User: The target is an EVE domain-containing protein from Solanaceae, possibly just one domain: MGKKRQYWLLKTEPGEWSWEDQEANGGISKWDGVKNKQAQKYMKSMNVGDLCFFYHSGSKARRVVGAVSVMREWYTDDDGGGGGAVDVKAVGEMRRAVDLAEMKKDQGLKGFGLFKQPRLSVVPVDKVFWDKICEIGGGFEGDGAVDRDD

The starting nanobody is: QVQLQESGGGLVQAGGSLRLSCAASERTVSRNTMGWFRQGPGKEREFAAAINWRTGKTYYADSVKGRFTISRDNDKNTVYLQMNSLKPDDTAVYYCAAILGGSMSGRYRASDVAYWGQGTQVTVSS

A model of the two together, with the target as the first chain:
């Protein structure tokens, strides 16, 4: 097995594209309209099977609400605009949404790129941070986790 | 086999209105974003409007925003396109479309369409 699964965080404003929108139509969507050059660079490095947190941005949201998987790697738009997309599929909703404020207080997330680059809509997530966010939120539906007894 | 049945096209004077309808099956609407594309003379099919059936969220091309309204009737599995303030540039064949999946940007392309209707002609005279 050559390649490790990569982890990402994708930001969207729920008024434009919400988790509810993502779950509709079999959970599949193209993740397009990303104009930032660095964000596009990250998207070009995604592989099928990578996992992404679905993050609601905006003044009343700012939380991880679910997870999607990459279904189709980067492709260019055919409209001549110079952009591109990946396709993603909803995996499941976080068992408990994880607020930005909660993440910032956690020492296990010190140095997480989300805090350093608030304008970047595609954020790489080290596995240590991925696991910590999942711990805080109880994981997500479809993650294969066994229920914990307390 | 998916069947999309458009109706409501015709000839109208500039400034007028038309309402297009597209009948589909429950299975089609529940599995797809429904929308309208149009093809003017000598042009490629271009996106006009779409609606996410489950959420009711709508999306419009800039060229029609504020003039066209897409809507749905859940009981009849029917998508409507109300076209107001029509201009000669709106002259086109209008196609009902079942779009596979969604789009985060709300920008839909002809290559995203899984099933097309036969089209209905809208002609706007000056």
């Amino acid at each position: 097995m050559g390649k490790k699964r990569q982890y990402w965080l994708l930001k969207t404003e729920p008024g434009e594209w919400s988790w509810e929108d993502q779950e509709a139509n079999g959970g599949i969507s193209k993740w397009d309209g990303v104009k930032n050059k660095q964000a596009q660079k990250y998207m070009k490095s995604m592989n099928v099977g990578d996992l992404c947190f679905f993050y609601h941005s905006g003044s009343k949201a700012r939380r991880v609400v679910g997870a999607v998987s990459v279904m189709r790697e980067w492709y260019t738009d055919d409209d001549g605009g110079g952009g591109g997309a990946v396709d993603v599929k909803a995996v499941g909703e976080m068992r408990r949404a994880v607020d930005l404020a909660e993440m910032k207080k956690d020492q296990g997330l010190k140095g997480f790129g989300l805090f350093k680059q608030p304008r970047l809509s595609v954020v790489p997530v080290d596995k240590v941070f991925w696991d910590k966010i999942c711990e805080i939120g109880g994981g997500f539906e479809g993650d294969g986790a066994v229920d914990r007894d307390d | 086999q998916v069947q999309l049945q458009e109706s409501g096209g015709g000839l109208v004077q500039a400034g007028g209105s038309l309402r297009l309808s597209c009948a589909a099956s429950e299975r089609t609407v529940s599995r797809n974003t429904m929308g309208w594309f149009r093809q003017g003379p000598g042009k490629e099919r271009e996106f006009a409007a779409a609606i996410n059936w489950r959420t009711g969220k709508t999306y419009y091309a800039d060229s029609v925003k504020g003039r066209f309204t897409i809507s749905r009737d859940n009981d009849k599995n029917t998508v409507y396109l109300q076209m107001n303030s029509l201009k000669p540039d709106d002259t086109a064949v209008y196609y009902c479309a079942a779009i596979l999946g969604g789009s985060m940007s709300g920008r839909y392309r002809a290559s995203d369409v899984a099933y097309w209707g036969q089209g209905t002609q809208v002609t706007v005279s000056s």

Where do they meet?

Expert: The binder's CDR3 loop pairs with the target backbone at Ile28 and Lys30, and reaches Trp17, Trp31 and Asp32. CDR1 and CDR2 lie near target residues 15 to 25. Numbering runs sequentially along each chain, without an antibody scheme. All structures and binding outcomes here are computed, not measured.

User: The first step changes binder serine 30 to threonine and glycine 102 to glutamine. Ser30 grazes target Asn25, and Gly102 makes that backbone pairing. What is the net effect?

Expert: A predicted loss in binding. No reliable pose emerges, but a side chain at 102 may crowd the pairing.

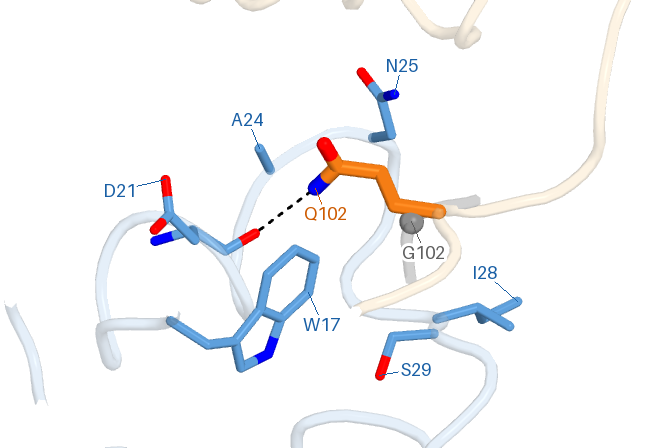
Glycine 102 to glutamine near target Trp17 and Ile28, with the old residue gray, the new orange and the target blue. The close-ups each come from a single predicted structure, whose polar contacts are dashed; the discussion ignores those that don't recur across predictions.

User: Is lysine 57 to histidine with glycine 102 to aspartate an upgrade or a downgrade? Lys57 bonds to the target backbone at Gly15 and Glu16 and salt-bridges Asp21.

Expert: A large predicted downgrade. The pose is uncertain, though shifting toward negative charge plausibly suits this acidic patch poorly.

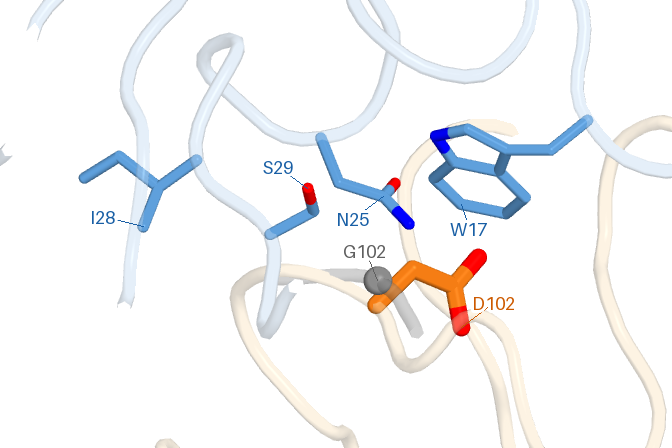
Glycine 102 to aspartate near target Trp17 and Ile28.

User: Tell me whether glycine 102 to glutamine with serine 103 to asparagine affects binding. Ser103 touches target Lys30 and hydrogen-bonds to Asp32.

Expert: It seems to: predicted binding weakens. The contacts are unresolved, and crowding at 102 is again possible.

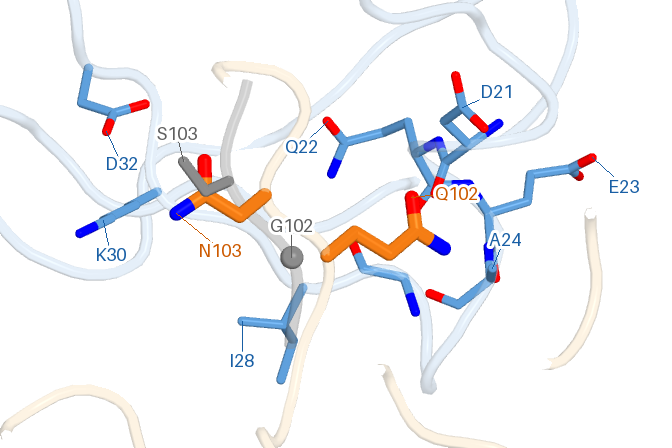
Glycine 102 to glutamine and serine 103 to asparagine, overlaid on the earlier pose near target Ile28 and Asp32.

User: What comes of arginine 31 to threonine with glycine 102 to threonine? Arg31 only brushes target Asn25.

Expert: A computed net loss, without a dependable pose. Branched threonine may fit badly where the backbones meet.

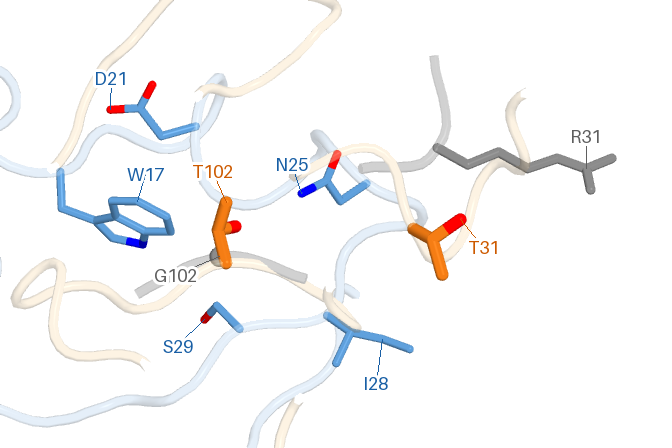
Arginine 31 and glycine 102, each to threonine, near target Asn25 and Ile28.

User: How does lysine 57 to tyrosine with aspartate 112 to glutamate rate? The old residues form salt bridges with target Asp21 and Lys30, respectively.

Expert: As a predicted downgrade. The geometry is unclear, but tyrosine cannot keep a salt bridge, which may contribute.

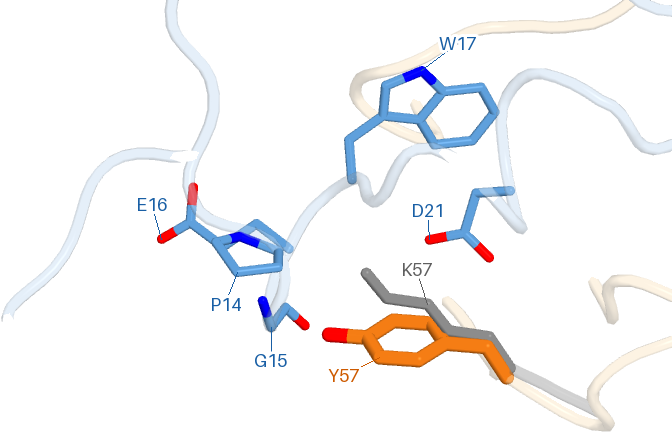
Lysine 57 to tyrosine, overlaid on the earlier pose near target Glu16 and Asp21.

User: Does threonine 55 to methionine with tyrosine 108 to glutamine matter? Thr55 rests against target Glu20, while Tyr108 skims Lys30.

Expert: Apparently: modelled binding weakens. There are no trustworthy new contacts to explain why.

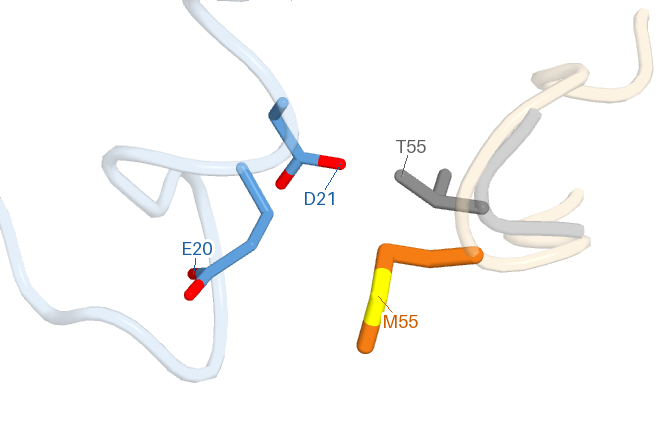
Threonine 55 to methionine near target Glu20 and Asp21.

User: What is the net result of serine 103 to phenylalanine with tyrosine 108 to arginine, both beside target Lys30?

Expert: An expected loss, with placement uncertain. Phenylalanine lacks serine's hydroxyl for target Asp32, and arginine might repel Lys30.

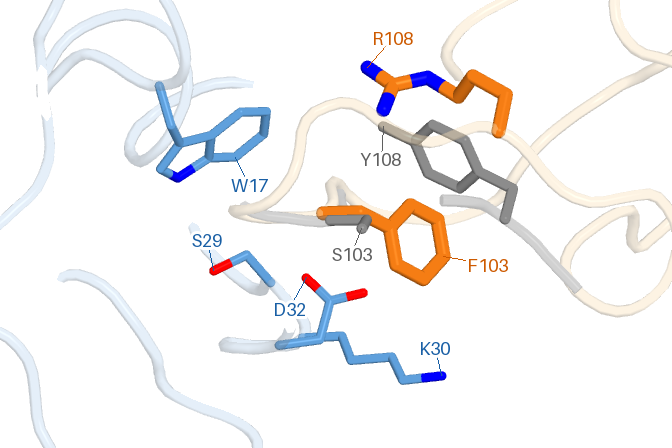
Serine 103 to phenylalanine and tyrosine 108 to arginine near target Lys30 and Asp32.

User: Also beside target Lys30, is tyrosine 108 to methionine with aspartate 112 to glutamine a move up or down?

Expert: Down, in the prediction. Losing the salt bridge could matter, but the pose is too doubtful to tell.

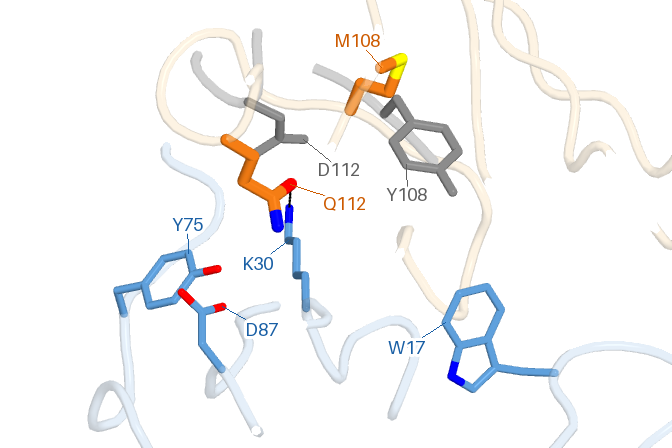
Tyrosine 108 to methionine and aspartate 112 to glutamine near target Lys30 and Tyr75.

User: Does binding respond to arginine 54 to tyrosine with aspartate 112 to threonine? Arg54 just reaches target Ala24, and Asp112 pairs with Lys30.

Expert: Predicted binding weakens sharply, with no clear structure to show why. The starting sequence remains the working design.

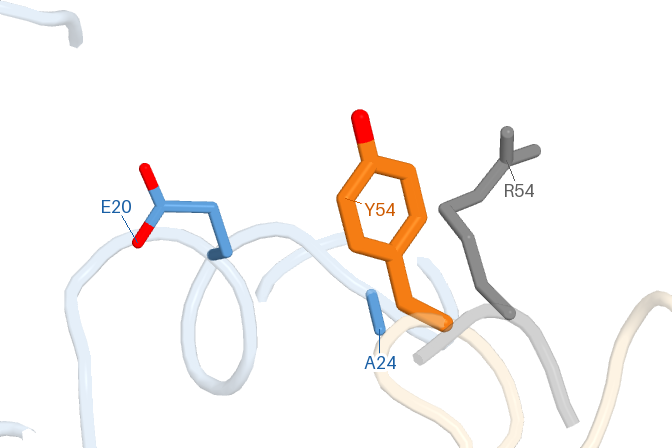
Arginine 54 to tyrosine, overlaid on the earlier pose near target Glu20 and Ala24.

User: What is the net effect of asparagine 32 to tyrosine with aspartate 112 to tyrosine? Asn32 has a backbone hydrogen bond with target Asn25, and Asp112 has its salt bridge.

Expert: A large predicted gain, so this becomes the working design. Binder Tyr112 lies against target Lys30, Asp32 and Tyr75 and hydrogen-bonds to Asp32, while binder Tyr32 makes no lasting contact. Binder Asn52 now bonds to target Asn25, and binder Leu100 engages target Ile28 and Lys30. Binder Thr33, Lys57 and Ser103 lose links to target Asn25, the Glu16 backbone and Lys30, respectively.

The broad ring and hydroxyl at 112 probably more than repay the lost salt bridge, although neither substitution appears alone.

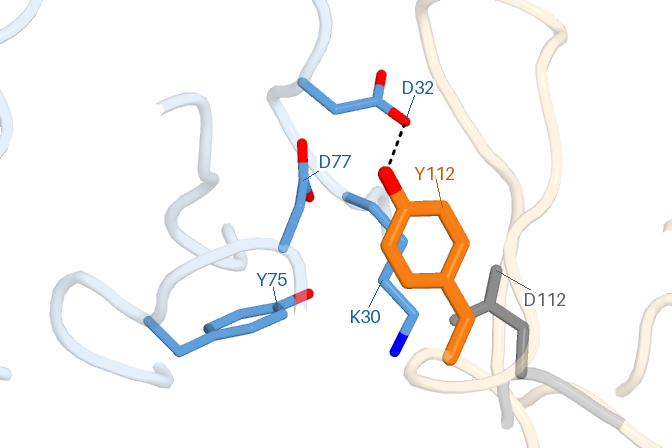
Aspartate 112 to tyrosine near target Lys30, Asp32 and Tyr75.

User: From there, is asparagine 52 to glycine with glycine 102 to leucine an upgrade or a downgrade? These hold target Asn25 and the backbone pairing.

Expert: A steep predicted downgrade. Binder Leu102 touches target Trp17, but its backbone bonds vanish, as does the bond to Asn25. Packing against target Ala24 and Asp32 also suffers. One greasy contact seems a poor trade.

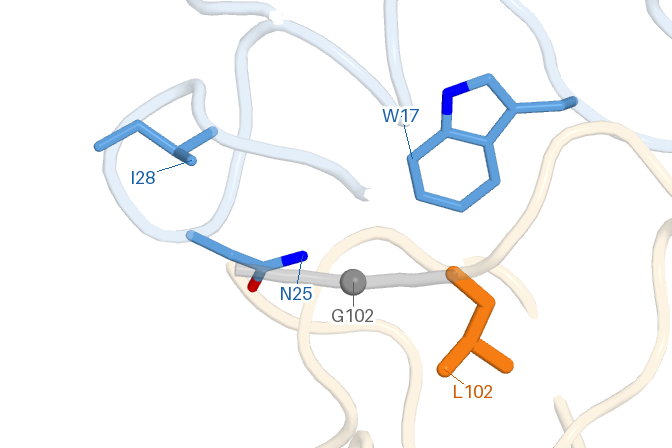
Glycine 102 to leucine near target Trp17, Asn25 and Ile28.

User: Tell me whether tyrosine 59 to arginine with serine 111 to arginine changes anything. Tyr59 has no regular partner, and Ser111 grazes target Asp78.

Expert: It seems to: predicted binding improves, and both join the working design. Binder Arg59 bonds to the target's Glu16 backbone, and binder Lys57 regains its bonds to target Glu16 and Asp21. Binder Arg111 lies along target Tyr75, Asp77 and Asp78 and bonds to the Thr76 backbone. Long, positive side chains likely suit these acidic loops, despite target Arg72 sitting close to Arg111.

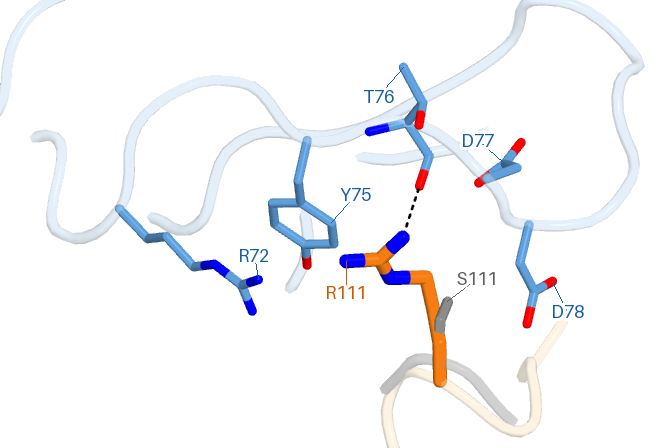
Serine 111 to arginine near target Arg72, Tyr75 and Asp78.

User: Where do arginine 54 to serine and serine 105 to glycine leave binding? Arg54 now rests on target Ala24, and Ser105 holds Asp32 through backbone and side chain.

Expert: At a heavy predicted loss, with no settled pose. Glycine removes a hydroxyl and may loosen the loop.

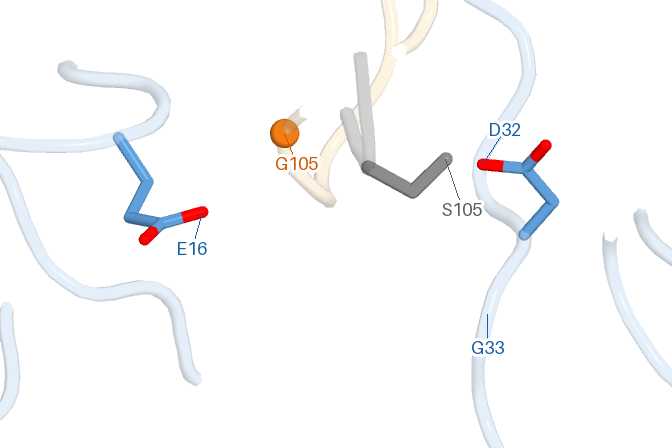
Serine 105 to glycine near target Asp32 and Gly33.

User: Is arginine 54 to serine with leucine 100 to arginine better or worse? Leu100 contacts target Ile28 and has a backbone hydrogen bond with Lys30.

Expert: Neither; the prediction is a sideways move, and the working design stays. Binder Ser54 bonds to target Asn25, while Arg100 keeps the backbone bond but leaves target Ile28. These effects may cancel.

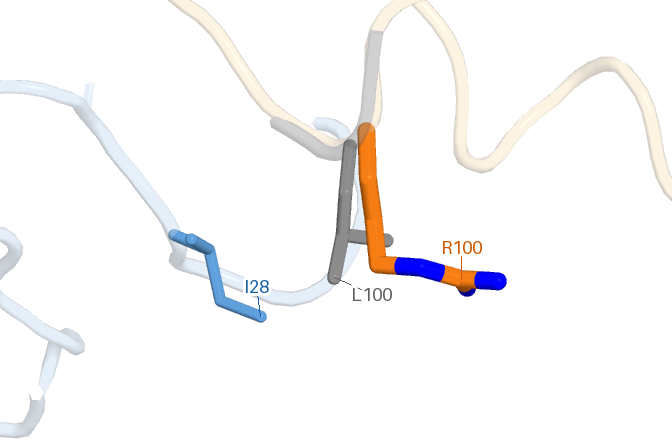
Leucine 100 to arginine near target Ile28.

User: Does glycine 102 to asparagine with methionine 104 to glycine affect binding? Both pair with the target backbone, and Met104 nestles against target Trp17 and Trp31.

Expert: Computed binding weakens greatly. The arrangement is unreliable, but lost hydrophobic packing and crowding at 102 could each contribute.

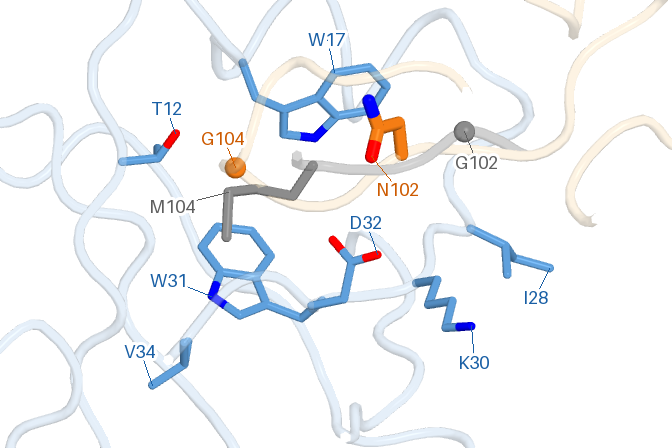
Glycine 102 to asparagine and methionine 104 to glycine near target Trp17, Lys30 and Trp31.

User: What is the balance for serine 105 to glycine with alanine 110 to methionine? Ser105 grips target Asp32, while Ala110 has no consistent contact.

Expert: A large predicted loss, with contacts unresolved. Both steps containing Gly105 fare badly, which points toward the serine without isolating it.

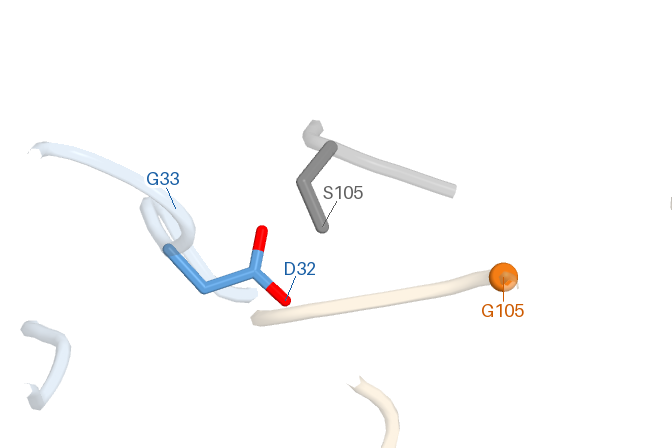
Serine 105 to glycine, overlaid on the earlier pose near target Asp32 and Gly33.

User: Which design comes out best overall?

Expert: The one carrying Tyr32, Arg59, Arg111 and Tyr112. It is predicted to bind far better than the start, with moderate confidence in its interface: QVQLQESGGGLVQAGGSLRLSCAASERTVSRYTMGWFRQGPGKEREFAAAINWRTGKTRYADSVKGRFTISRDNDKNTVYLQMNSLKPDDTAVYYCAAILGGSMSGRYRARYVAYWGQGTQVTVSS

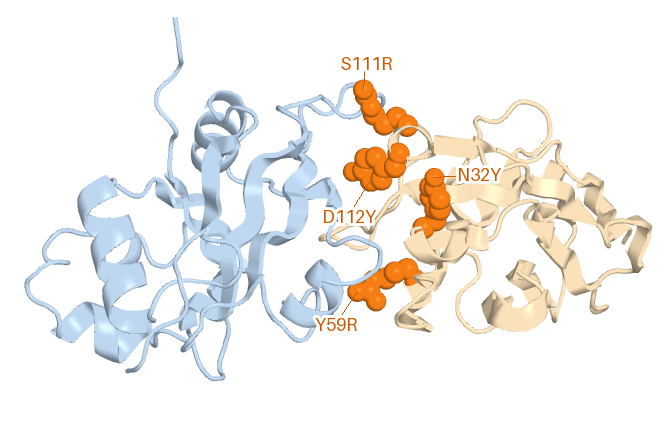
The final complex, with the target pale blue, the binder pale orange and substituted side chains as orange spheres.

User: What does this target want from a binder?

Expert: The predictions favor a CDR3 that pairs closely with the target strand at Ile28 and Lys30. On the binder, that means glycine at 102, hydrophobic methionine at 104 against the target's tryptophans, and small hydroxyl side chains at 103 and 105 for target Asp32.

Around that core, they favor tyrosine at 112 against target Lys30 and Tyr75, and a hydrogen-bonding residue at 52 for target Asn25. Long, positive side chains suit 57 and 59, near target Glu16, and 109 and 111, near target Asp77.

They argue against adding a side chain at 102, reducing 104 or 105 to glycine, or removing the charge at 57. Since the substitutions all come in pairs, each single-position preference remains an inference.